Editing an antibody Fv against a putative pterin-4-alpha-carbinolamine dehydratase

An arginine on one of the target's helices sits where loops from VH and VL meet. The target is a putative bacterial pterin-4-alpha-carbinolamine dehydratase, and the binder is an antibody Fv of 228 residues. All structures and binding effects described here come from computation, and none is an experimental finding.

Target sequence: MEKLRKEEAQDLIKRLKNWKLQDEQISAQWQFTDFTEAMVFINKVAILAERHGHHPEIFNVYNRVRLTLTTHDAGGLTQKDFDLAMAIDELLS

Starting design: VH: QVQLQQWGAGLLKPSETLSLTCAVYGGSFSGYHWSWIRQPPGKGLEWIGEILSSGIIVYNPSLKSRVTMSVDTSKNQFSLKVSSVTAADTAVYFCARIPKGLIGIDVWGKGTTVTVSS VL: QSVLTQPPSASGTPGQRVSISCSGSSSNIGRSTVWWYQQLPGTAPKLLIFENNKRPSGVPDRFSGSKSGTSASLAISGLRSEDEADYYCAALDVRLLSTVFGTGTKVTVL

Computed backbone of the complex, before any changes:
């Protein structure tokens, strides 16, 4: 998997809803009604990650979730990061 | 050269429980997702569900809670149960292998014909 | 019920090119790779095309796949009598967290 150029990543981030690009990573966060809804979202993300063979960092406190994507083996962002982020956006729409 | 061998009762009465087993030979059990698919006579393919390599199980929402899948890693086997069967559950049932990190099937079992009497 | 739509049949004479469409949505073909399976009469399906356009070993190069937007296509060039089969597309639907199959296309060699 080939590392994206900064211009490519900047173009791809425009197709995402709530994701920010910084320091070779993309991240997004959400606030849910309660812990149960946050955990339902996290479990759906886990299924998508397993089917894509690509996994985010997942941070959760109560009803807040932050996801961070990067490709460690490439030392930055790849198309896999954006594909999974787009799938996660579609999950919520 | 991996092979999937499947077996189970082929003739059921309405309200009985369908039970099928698939065993994996000639290849690794770990590193794969395992799935069941069915095909009613003269009709297309319907995904029943999938046991992910992590142990997470995902079911087709339209089959509701009638379906249970399980795995026995000590025997390299996975199983399907469909409770309260009706004539609509008459189909050929296939077990299948999905490589970890991919979404599609690379190896199919030969199929088991299940008939539910009317 | 989320199903990918395929034409029910397609036909050609030996040597011709046949194309099979597969129509889906943003939640499946639009966000997932497309896989194609060939089912010869009386047999289990067999992997034909994976990840939109790749052929596994042993599949002749007269089979090709493509994907654009929410649609995909399988093409069979140089049609042969042994190609007479049912063909199914498949993709992951990210909203249903489920694999969805196409309705199937019966290819007849005339």
């Amino acid at each position: 998997m080939e590392k994206l150029r900064k211009e490519e990543a900047q173009d791809l981030i425009k197709r995402l809803k709530n994701w920010k690009l910084q320091d070779e990573q993309i991240s997004a966060q959400w606030q849910f009604t309660d812990f149960t809804e946050a955990m339902v979202f996290i479990n759906k993300v886990a299924i998508l990650a397993e089917r894509h063979g690509h996994h985010p960092e997942i941070f959760n406190v109560y009803n807040r979730v932050r996801l961070t994507l990067t490709t460690h083996d490439a030392g930055g962002l790849t198309q896999k990061d954006f594909d999974l982020a787009m799938a996660i956006d579609e999950l919520l729409s | 050269q991996v092979q999937l061998q499947q077996w189970g009762a082929g003739l059921l009465k309405p309200s009985e429980t369908l039970s099928l087993t698939c065993a994996v030979y000639g290849g690794s059990f770990s590193g794969y997702h395992w799935s069941w698919i069915r095909q009613p006579p003269g009709k297309g393919l319907e995904w029943i569900g999938e046991i992910l390599s992590s142990g997470i199980i995902v079911y087709n929402p339209s089959l509701k809670s009638r379906v249970t899948m399980s795995v026995d890693t000590s025997k390299n086997q996975f199983s399907l149960k469909v409770s309260s069967v009706t004539a609509a559950d008459t189909a050929v049932y296939f077990c299948a292998r999905i490589p970890k990190g991919l979404i599609g099937i690379d190896v199919w079992g030969k199929g088991t014909t299940v008939t539910v009497s009317s | 019920q989320s199903v990918l739509t395929q034409p029910p049949s397609a036909s050609g004479t030996p040597g011709q090119r046949v194309s099979i469409s597969c129509s889906g949505s943003s939640s499946n073909i639009g966000r997932s790779t497309v896989w194609w399976y060939q089912q010869l009469p009386g047999t289990a399906p067999k992997l034909l095309i994976f990840e939109n356009n790749k052929r596994p070993s042993g599949v002749p190069d007269r089979f090709s796949g493509s994907k654009s937007g929410t649609s995909a296509s399988l093409a069979i060039s140089g049609l042969r009598s042994e190609d007479e089969a049912d063909y199914y597309c498949a993709a992951l639907d990210v909203r249903l967290l489920s694999t969805v199959f196409g309705t199937g296309t019966k290819v007849t060699v005339l």

Numbering is sequential along each chain and follows no antibody scheme. The arginine is target R51. In the starting model it forms a salt bridge with VH E50, hydrogen bonds with VL T99 and the backbone of VH I103, and lies against VH I103 and VL L92. Nearby, VH I56, VH V58, VL V94 and VL L97 cover a hydrophobic patch formed by target I47 and L48. On another helix, target E90 meets VL S26, S27, R31, V94 and R95. Each round is made from, and compared with, the best design so far, called the reference.

Round 1 changes S to R at position 54 of VH and L to Y at position 92 of VL. The predicted effect is strongly negative. In the reference, VH S54 in CDR-H2 only grazes target E50, while VL L92 in CDR-L3 rests against target R51. The variant cannot be placed reliably on the target, so its contacts are unknown. A tyrosine ring may crowd the arginine, but either edit could be responsible. The starting design remains the reference.

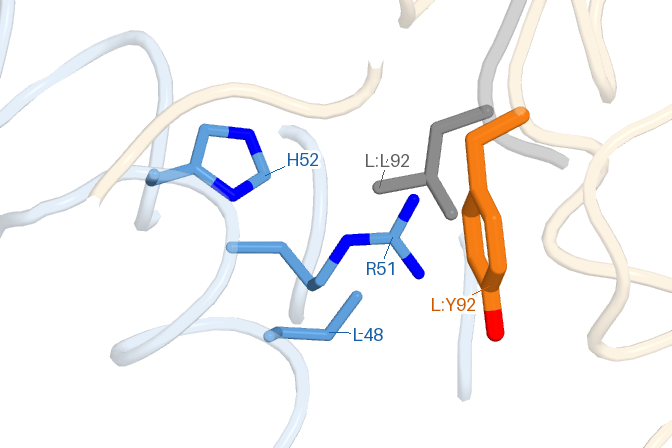
L to Y at position 92 of VL, with the variant laid onto the reference pose, showing the old side chain in gray, the new one in orange and target L48, R51 and H52 in blue. These views use one predicted model apiece and draw its polar contacts as dashes; the text counts only contacts that most of the models share.

Round 2 changes G to Y at position 101 of VH and S to L at position 26 of VL. The pair is predicted to weaken binding. VH G101 in CDR-H3 lies lightly along target E50 through G53, where the helix ends, and the tyrosine settles against G53 alone. In CDR-L1, leucine still touches target E90 but cannot supply the serine's hydrogen bond. Added bulk at the helix end or a nonpolar group beside a carboxylate could account for the loss. Neither edit is kept.

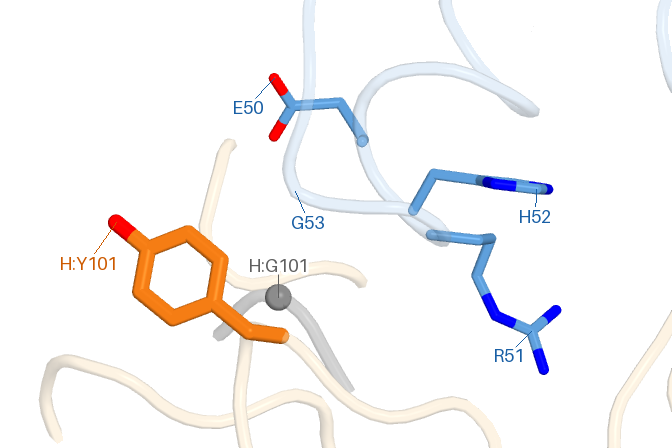
G to Y at position 101 of VH, with target E50, R51, H52 and G53.

Round 3 makes two VH edits, I to P at position 57 and I to Q at position 103. This variant outperforms the reference in silico. Position 57 in CDR-H2 has no stable contact with the target as either residue. In CDR-H3, glutamine keeps the backbone hydrogen bond to target R51 and gives up the isoleucine's packing against it. Elsewhere, the backbone of VL S27 gains a hydrogen bond to target E90, and VH I56 loses contact with target I47. A polar side chain may suit the charged surroundings of the arginine, though the contacts do not clearly explain the gain. Both edits enter the reference.

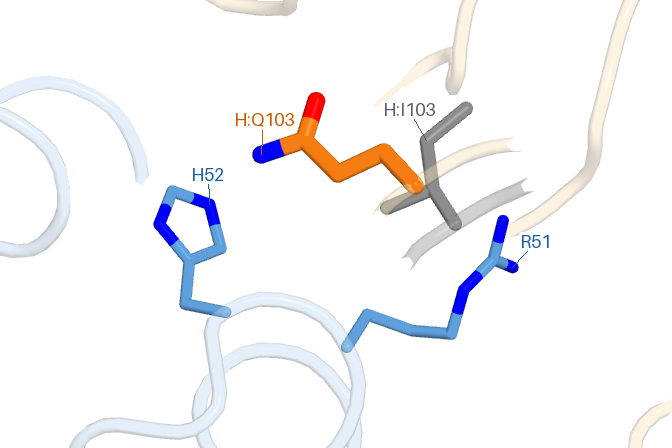
I to Q at position 103 of VH, with target R51 and H52.

Round 4 changes P to I at position 57 and L to S at position 102, both in VH. The result is predicted to bind more tightly. The restored isoleucine still has no lasting target contact, and serine, like leucine, only brushes target R51. VH I56 regains target I47 and VL R95 now lies against target S93, while the backbone bond from VL S27 disappears. Serine may help by removing a greasy side chain that does little at the interface, or removing proline may relax CDR-H2. This becomes the reference, differing from the start only by VH S102 and Q103, so the net gain so far needs no proline.

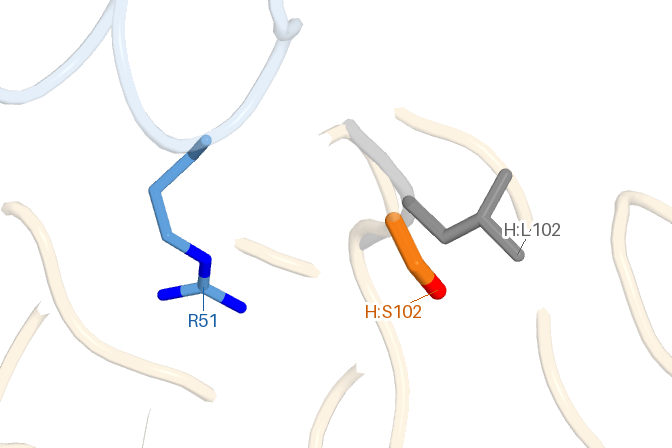
L to S at position 102 of VH, with target R51.

Round 5 changes S to F at position 54 of VH and R to Y at position 95 of VL. Together they are predicted to diminish binding. Phenylalanine makes fuller contact with target E50 than serine does. In CDR-L3, however, VL R95 has a salt bridge to target E90 and a hydrogen bond to its backbone, whereas tyrosine merely skims target E90, L91 and S93. VL T99 also loses its bond to target R51. These polar losses may outweigh the gains, which include a backbone bond from VH S102 to target R51 and contact between VL V94 and target A87. The reference is unchanged.

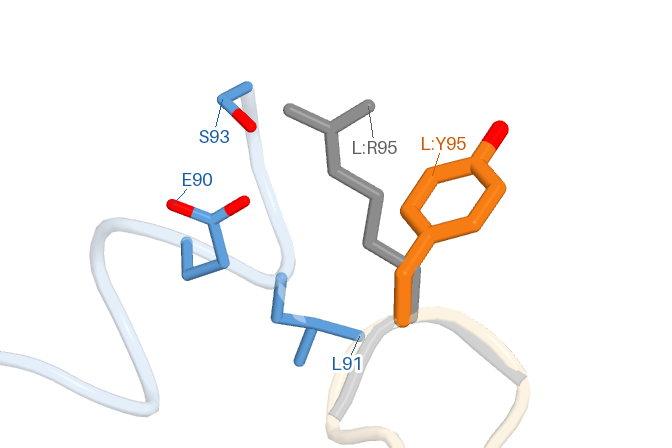
R to Y at position 95 of VL, with target E90, L91 and S93.

Round 6 changes E to Q at position 50 of VH and R to W at position 31 of VL. The variant is predicted to bind far more weakly. Glutamine in CDR-H2 still touches target R51 and hydrogen bonds to it, but has no charge for a salt bridge. Tryptophan in CDR-L1 stays against target M86, yet loses the arginine's hydrogen bond to that residue's backbone and its salt bridge with target E90. Removing charge pairs at both parts of the site is the likely cause, although their shares cannot be separated. Both edits are dropped.

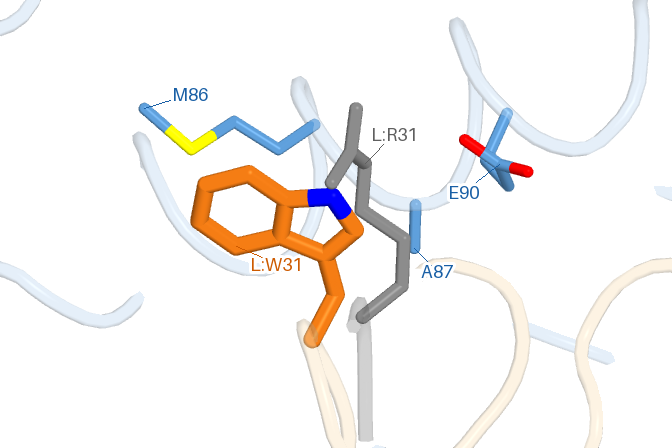
R to W at position 31 of VL, with target M86, A87 and E90.

Round 7 changes L to I at position 52 and G to A at position 101, both in VH. This design underperforms in silico. VH L52 in CDR-H2 spans target I47 and E50, while isoleucine lies against target E50 and R51, leaving the hydrophobic patch. Alanine keeps the same faint contacts as glycine. New contacts from VH H33, VL S27 and VL R95 do not make up the difference. Reduced cover of target I47 may matter, or CDR-H3 may need a backbone shape that glycine adopts more easily. The reference stands.

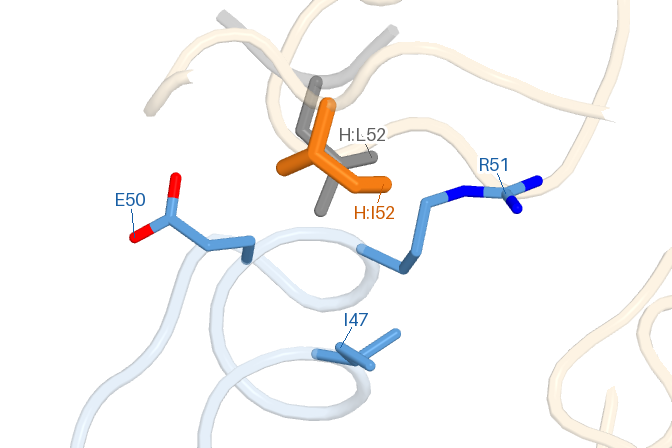
L to I at position 52 of VH, with target I47, E50 and R51.

Round 8 changes S to K at position 54 and V to Y at position 58 of VH. These edits are predicted to weaken binding sharply. Lysine, like serine, hardly reaches target E50, and forms no salt bridge. Tyrosine keeps the valine's contact with target I47 and adds a hydrogen bond to target R51, but neighbouring VH I56 comes off the patch. The larger ring may disturb how CDR-H2 sits on the helix, though the lysine could also contribute. Neither edit is carried forward.

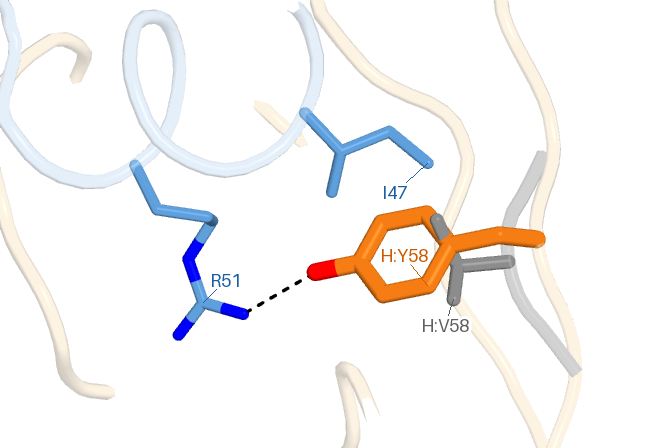
V to Y at position 58 of VH, with target I47 and R51.

Round 9 changes H to Y at position 33 and G to K at position 101 of VH. The predicted effect is negative and large. Histidine in CDR-H1 is only just in reach of the target, whereas tyrosine hydrogen bonds to the side chain and backbone of target E50 and presses against target R51. Lysine rests on target G53, and VL T99 loses its bond to target R51. Crowding or added positive charge near the arginine may cost more than the new bonds return. The reference keeps its histidine and glycine.

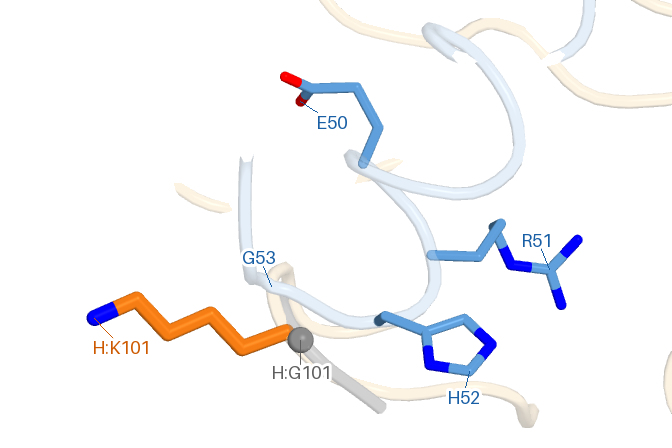
G to K at position 101 of VH, with target E50, R51, H52 and G53.

Round 10 changes I to W at position 56 of VH and L to I at position 97 of VL. The variant is predicted to bind more weakly. Tryptophan in CDR-H2 retains target I47 and extends to target N43. VL L97 in CDR-L3 covers target K44, I47 and L48, but isoleucine misses L48. Target R51 also trades its bond with VL T99 for one with the VH S102 backbone. Isoleucine branches closer to the backbone and may fit the patch less well, though the tryptophan's effect is not isolated. Both edits are discarded.

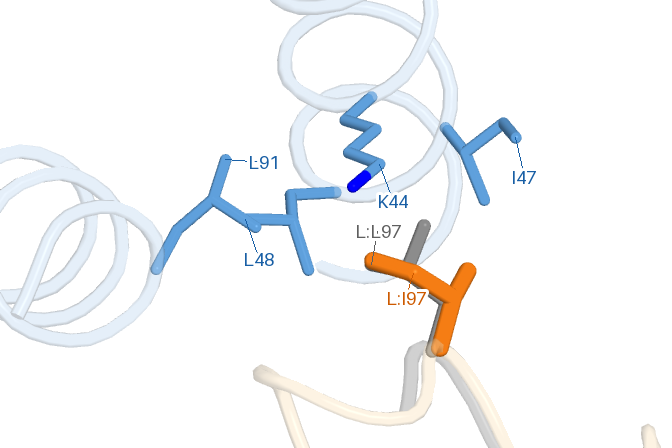
L to I at position 97 of VL, with target K44, I47, L48 and L91.

Round 11 makes two VL edits, S to N at position 26 and R to K at position 95. The pair is predicted to boost binding. Asparagine loses the serine's hydrogen bond and only grazes target E90. Lysine gives up the arginine's contacts with E90, including the salt bridge, and hydrogen bonds to the backbone of target S93. These contacts do not readily explain an improvement. One possibility is that lysine suits the end of the target chain while VL R31 continues to pair with target E90. The variant becomes the reference.

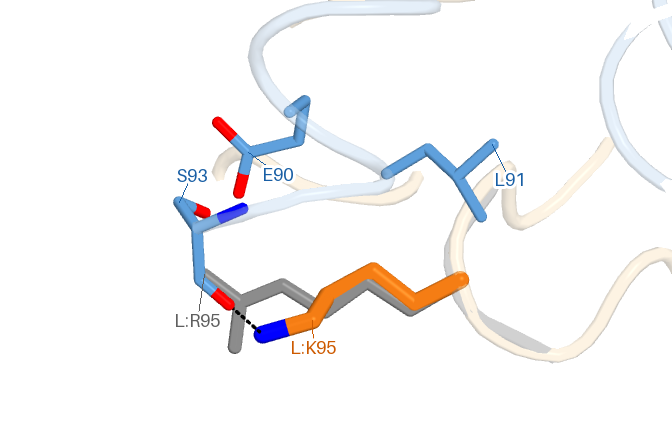
R to K at position 95 of VL, with target E90, L91 and S93.

Round 12 changes S to A at position 27 and L to N at position 97 of VL. In silico, it underperforms by a wide margin. Alanine in CDR-L1 loosens the serine's contact with target E90. Asparagine loses the leucine's packing across target K44, I47 and L48, keeping only glancing contact with target I47 and R51. Uncovering the hydrophobic patch is the more plausible cause and agrees with round 10, although each round includes a second edit. The reference is retained.

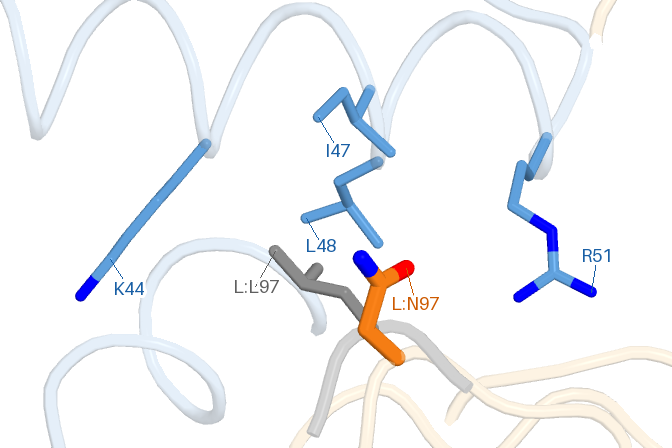
L to N at position 97 of VL, with target K44, I47, L48 and R51.

Round 13 changes V to I at position 58 and Q to N at position 103 of VH. These edits are predicted to diminish binding greatly. Isoleucine touches target I47 as valine does, and asparagine preserves the backbone hydrogen bond to target R51, so the contacts leave the loss unexplained. Each side chain changes by just one methylene group, which suggests that at least one position is sensitive to size or shape. Neither edit is adopted.

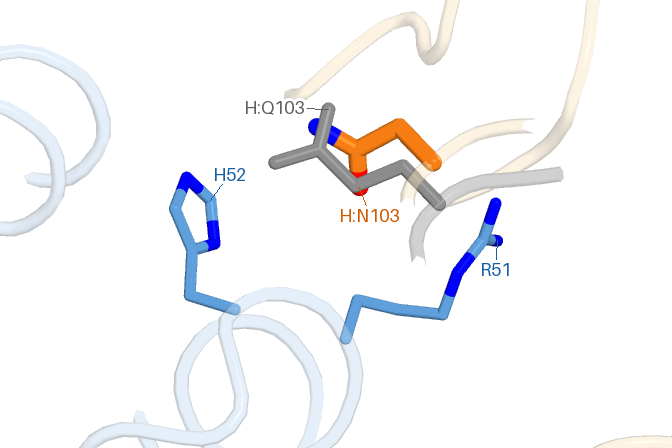
Q to N at position 103 of VH, with target R51 and H52.

Round 14 changes S to E at position 102 of VH and L to Q at position 92 of VL. Predicted binding is essentially unchanged. Glutamate stays at the fringe of target R51 without forming a salt bridge, and glutamine lies against the arginine as leucine does. Target R51 gains a bond to the VL L97 backbone, while losing its bond to the VH Q103 backbone and its packing with VH E50. VH S54 makes closer contact with target E50. The shifts may roughly cancel, and the reference stays as it is.

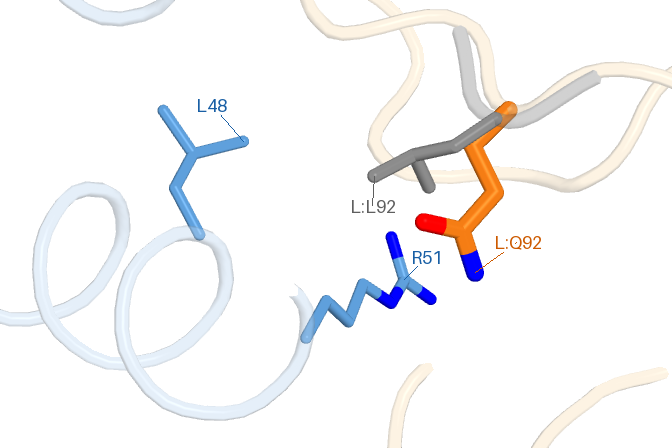
L to Q at position 92 of VL, with target L48 and R51.

Round 15 changes E to Y at position 50 of VH and N to H at position 26 of VL. The predicted effect is negative. Tyrosine remains against target R51 but replaces the salt bridge with a hydrogen bond, and the VH S102 backbone gains a bond to the same arginine. Histidine, like asparagine, scarcely meets target E90. As in round 6, a neutral partner appears to be a poor substitute for the glutamate. Both edits are set aside.

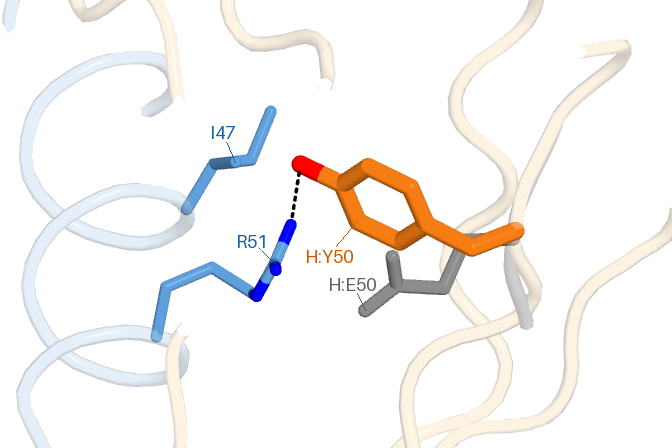
E to Y at position 50 of VH, with target I47 and R51.

The best design overall is the reference from round 11. It carries L to S at position 102 and I to Q at position 103 in VH, with S to N at position 26 and R to K at position 95 in VL. It is predicted to bind far more tightly than the starting design, and its interface is modelled with confidence.

Final design: VH: QVQLQQWGAGLLKPSETLSLTCAVYGGSFSGYHWSWIRQPPGKGLEWIGEILSSGIIVYNPSLKSRVTMSVDTSKNQFSLKVSSVTAADTAVYFCARIPKGSQGIDVWGKGTTVTVSS VL: QSVLTQPPSASGTPGQRVSISCSGSNSNIGRSTVWWYQQLPGTAPKLLIFENNKRPSGVPDRFSGSKSGTSASLAISGLRSEDEADYYCAALDVKLLSTVFGTGTKVTVL

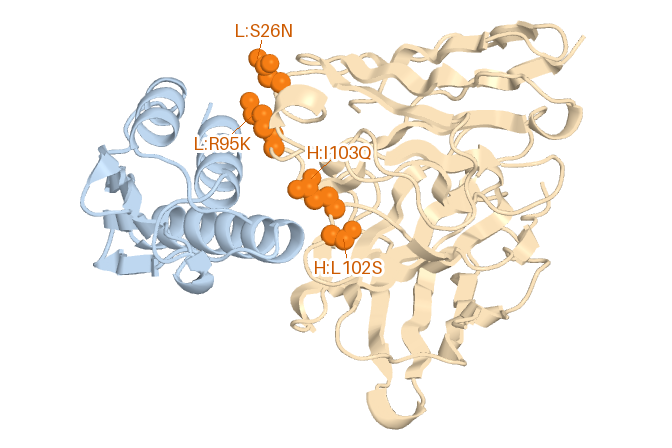
The whole final complex, with the target in pale blue, the binder in pale orange and the side chains that differ from the start as orange spheres.

Because the edits come in pairs, preferences at single positions are inferences. At target R51, the predictions favor a negatively charged partner, VH E50, supported by the backbone of VH Q103 and a medium-sized side chain such as leucine or glutamine at VL position 92. Over target I47 and L48, they favor closely fitted aliphatic residues: VH L52, I56 and V58, and VL V94 and L97. Toward target E90 and S93, they favor positive charge, with arginine at VL position 31 and lysine at VL position 95, the latter alongside VL N26. In CDR-H3, they favor glycine at VH position 101 followed by polar serine and glutamine.

The predictions argue against neutralizing VH E50, replacing VH G101, putting a polar residue at VL position 97, enlarging VH S54 or V58, and exchanging the basic residues at VL positions 31 and 95 for aromatic ones. Even conservative swaps around the hydrophobic patch appear in designs predicted to bind more weakly, so the favored binder preserves that close fit and keeps a charged partner for both target R51 and target E90.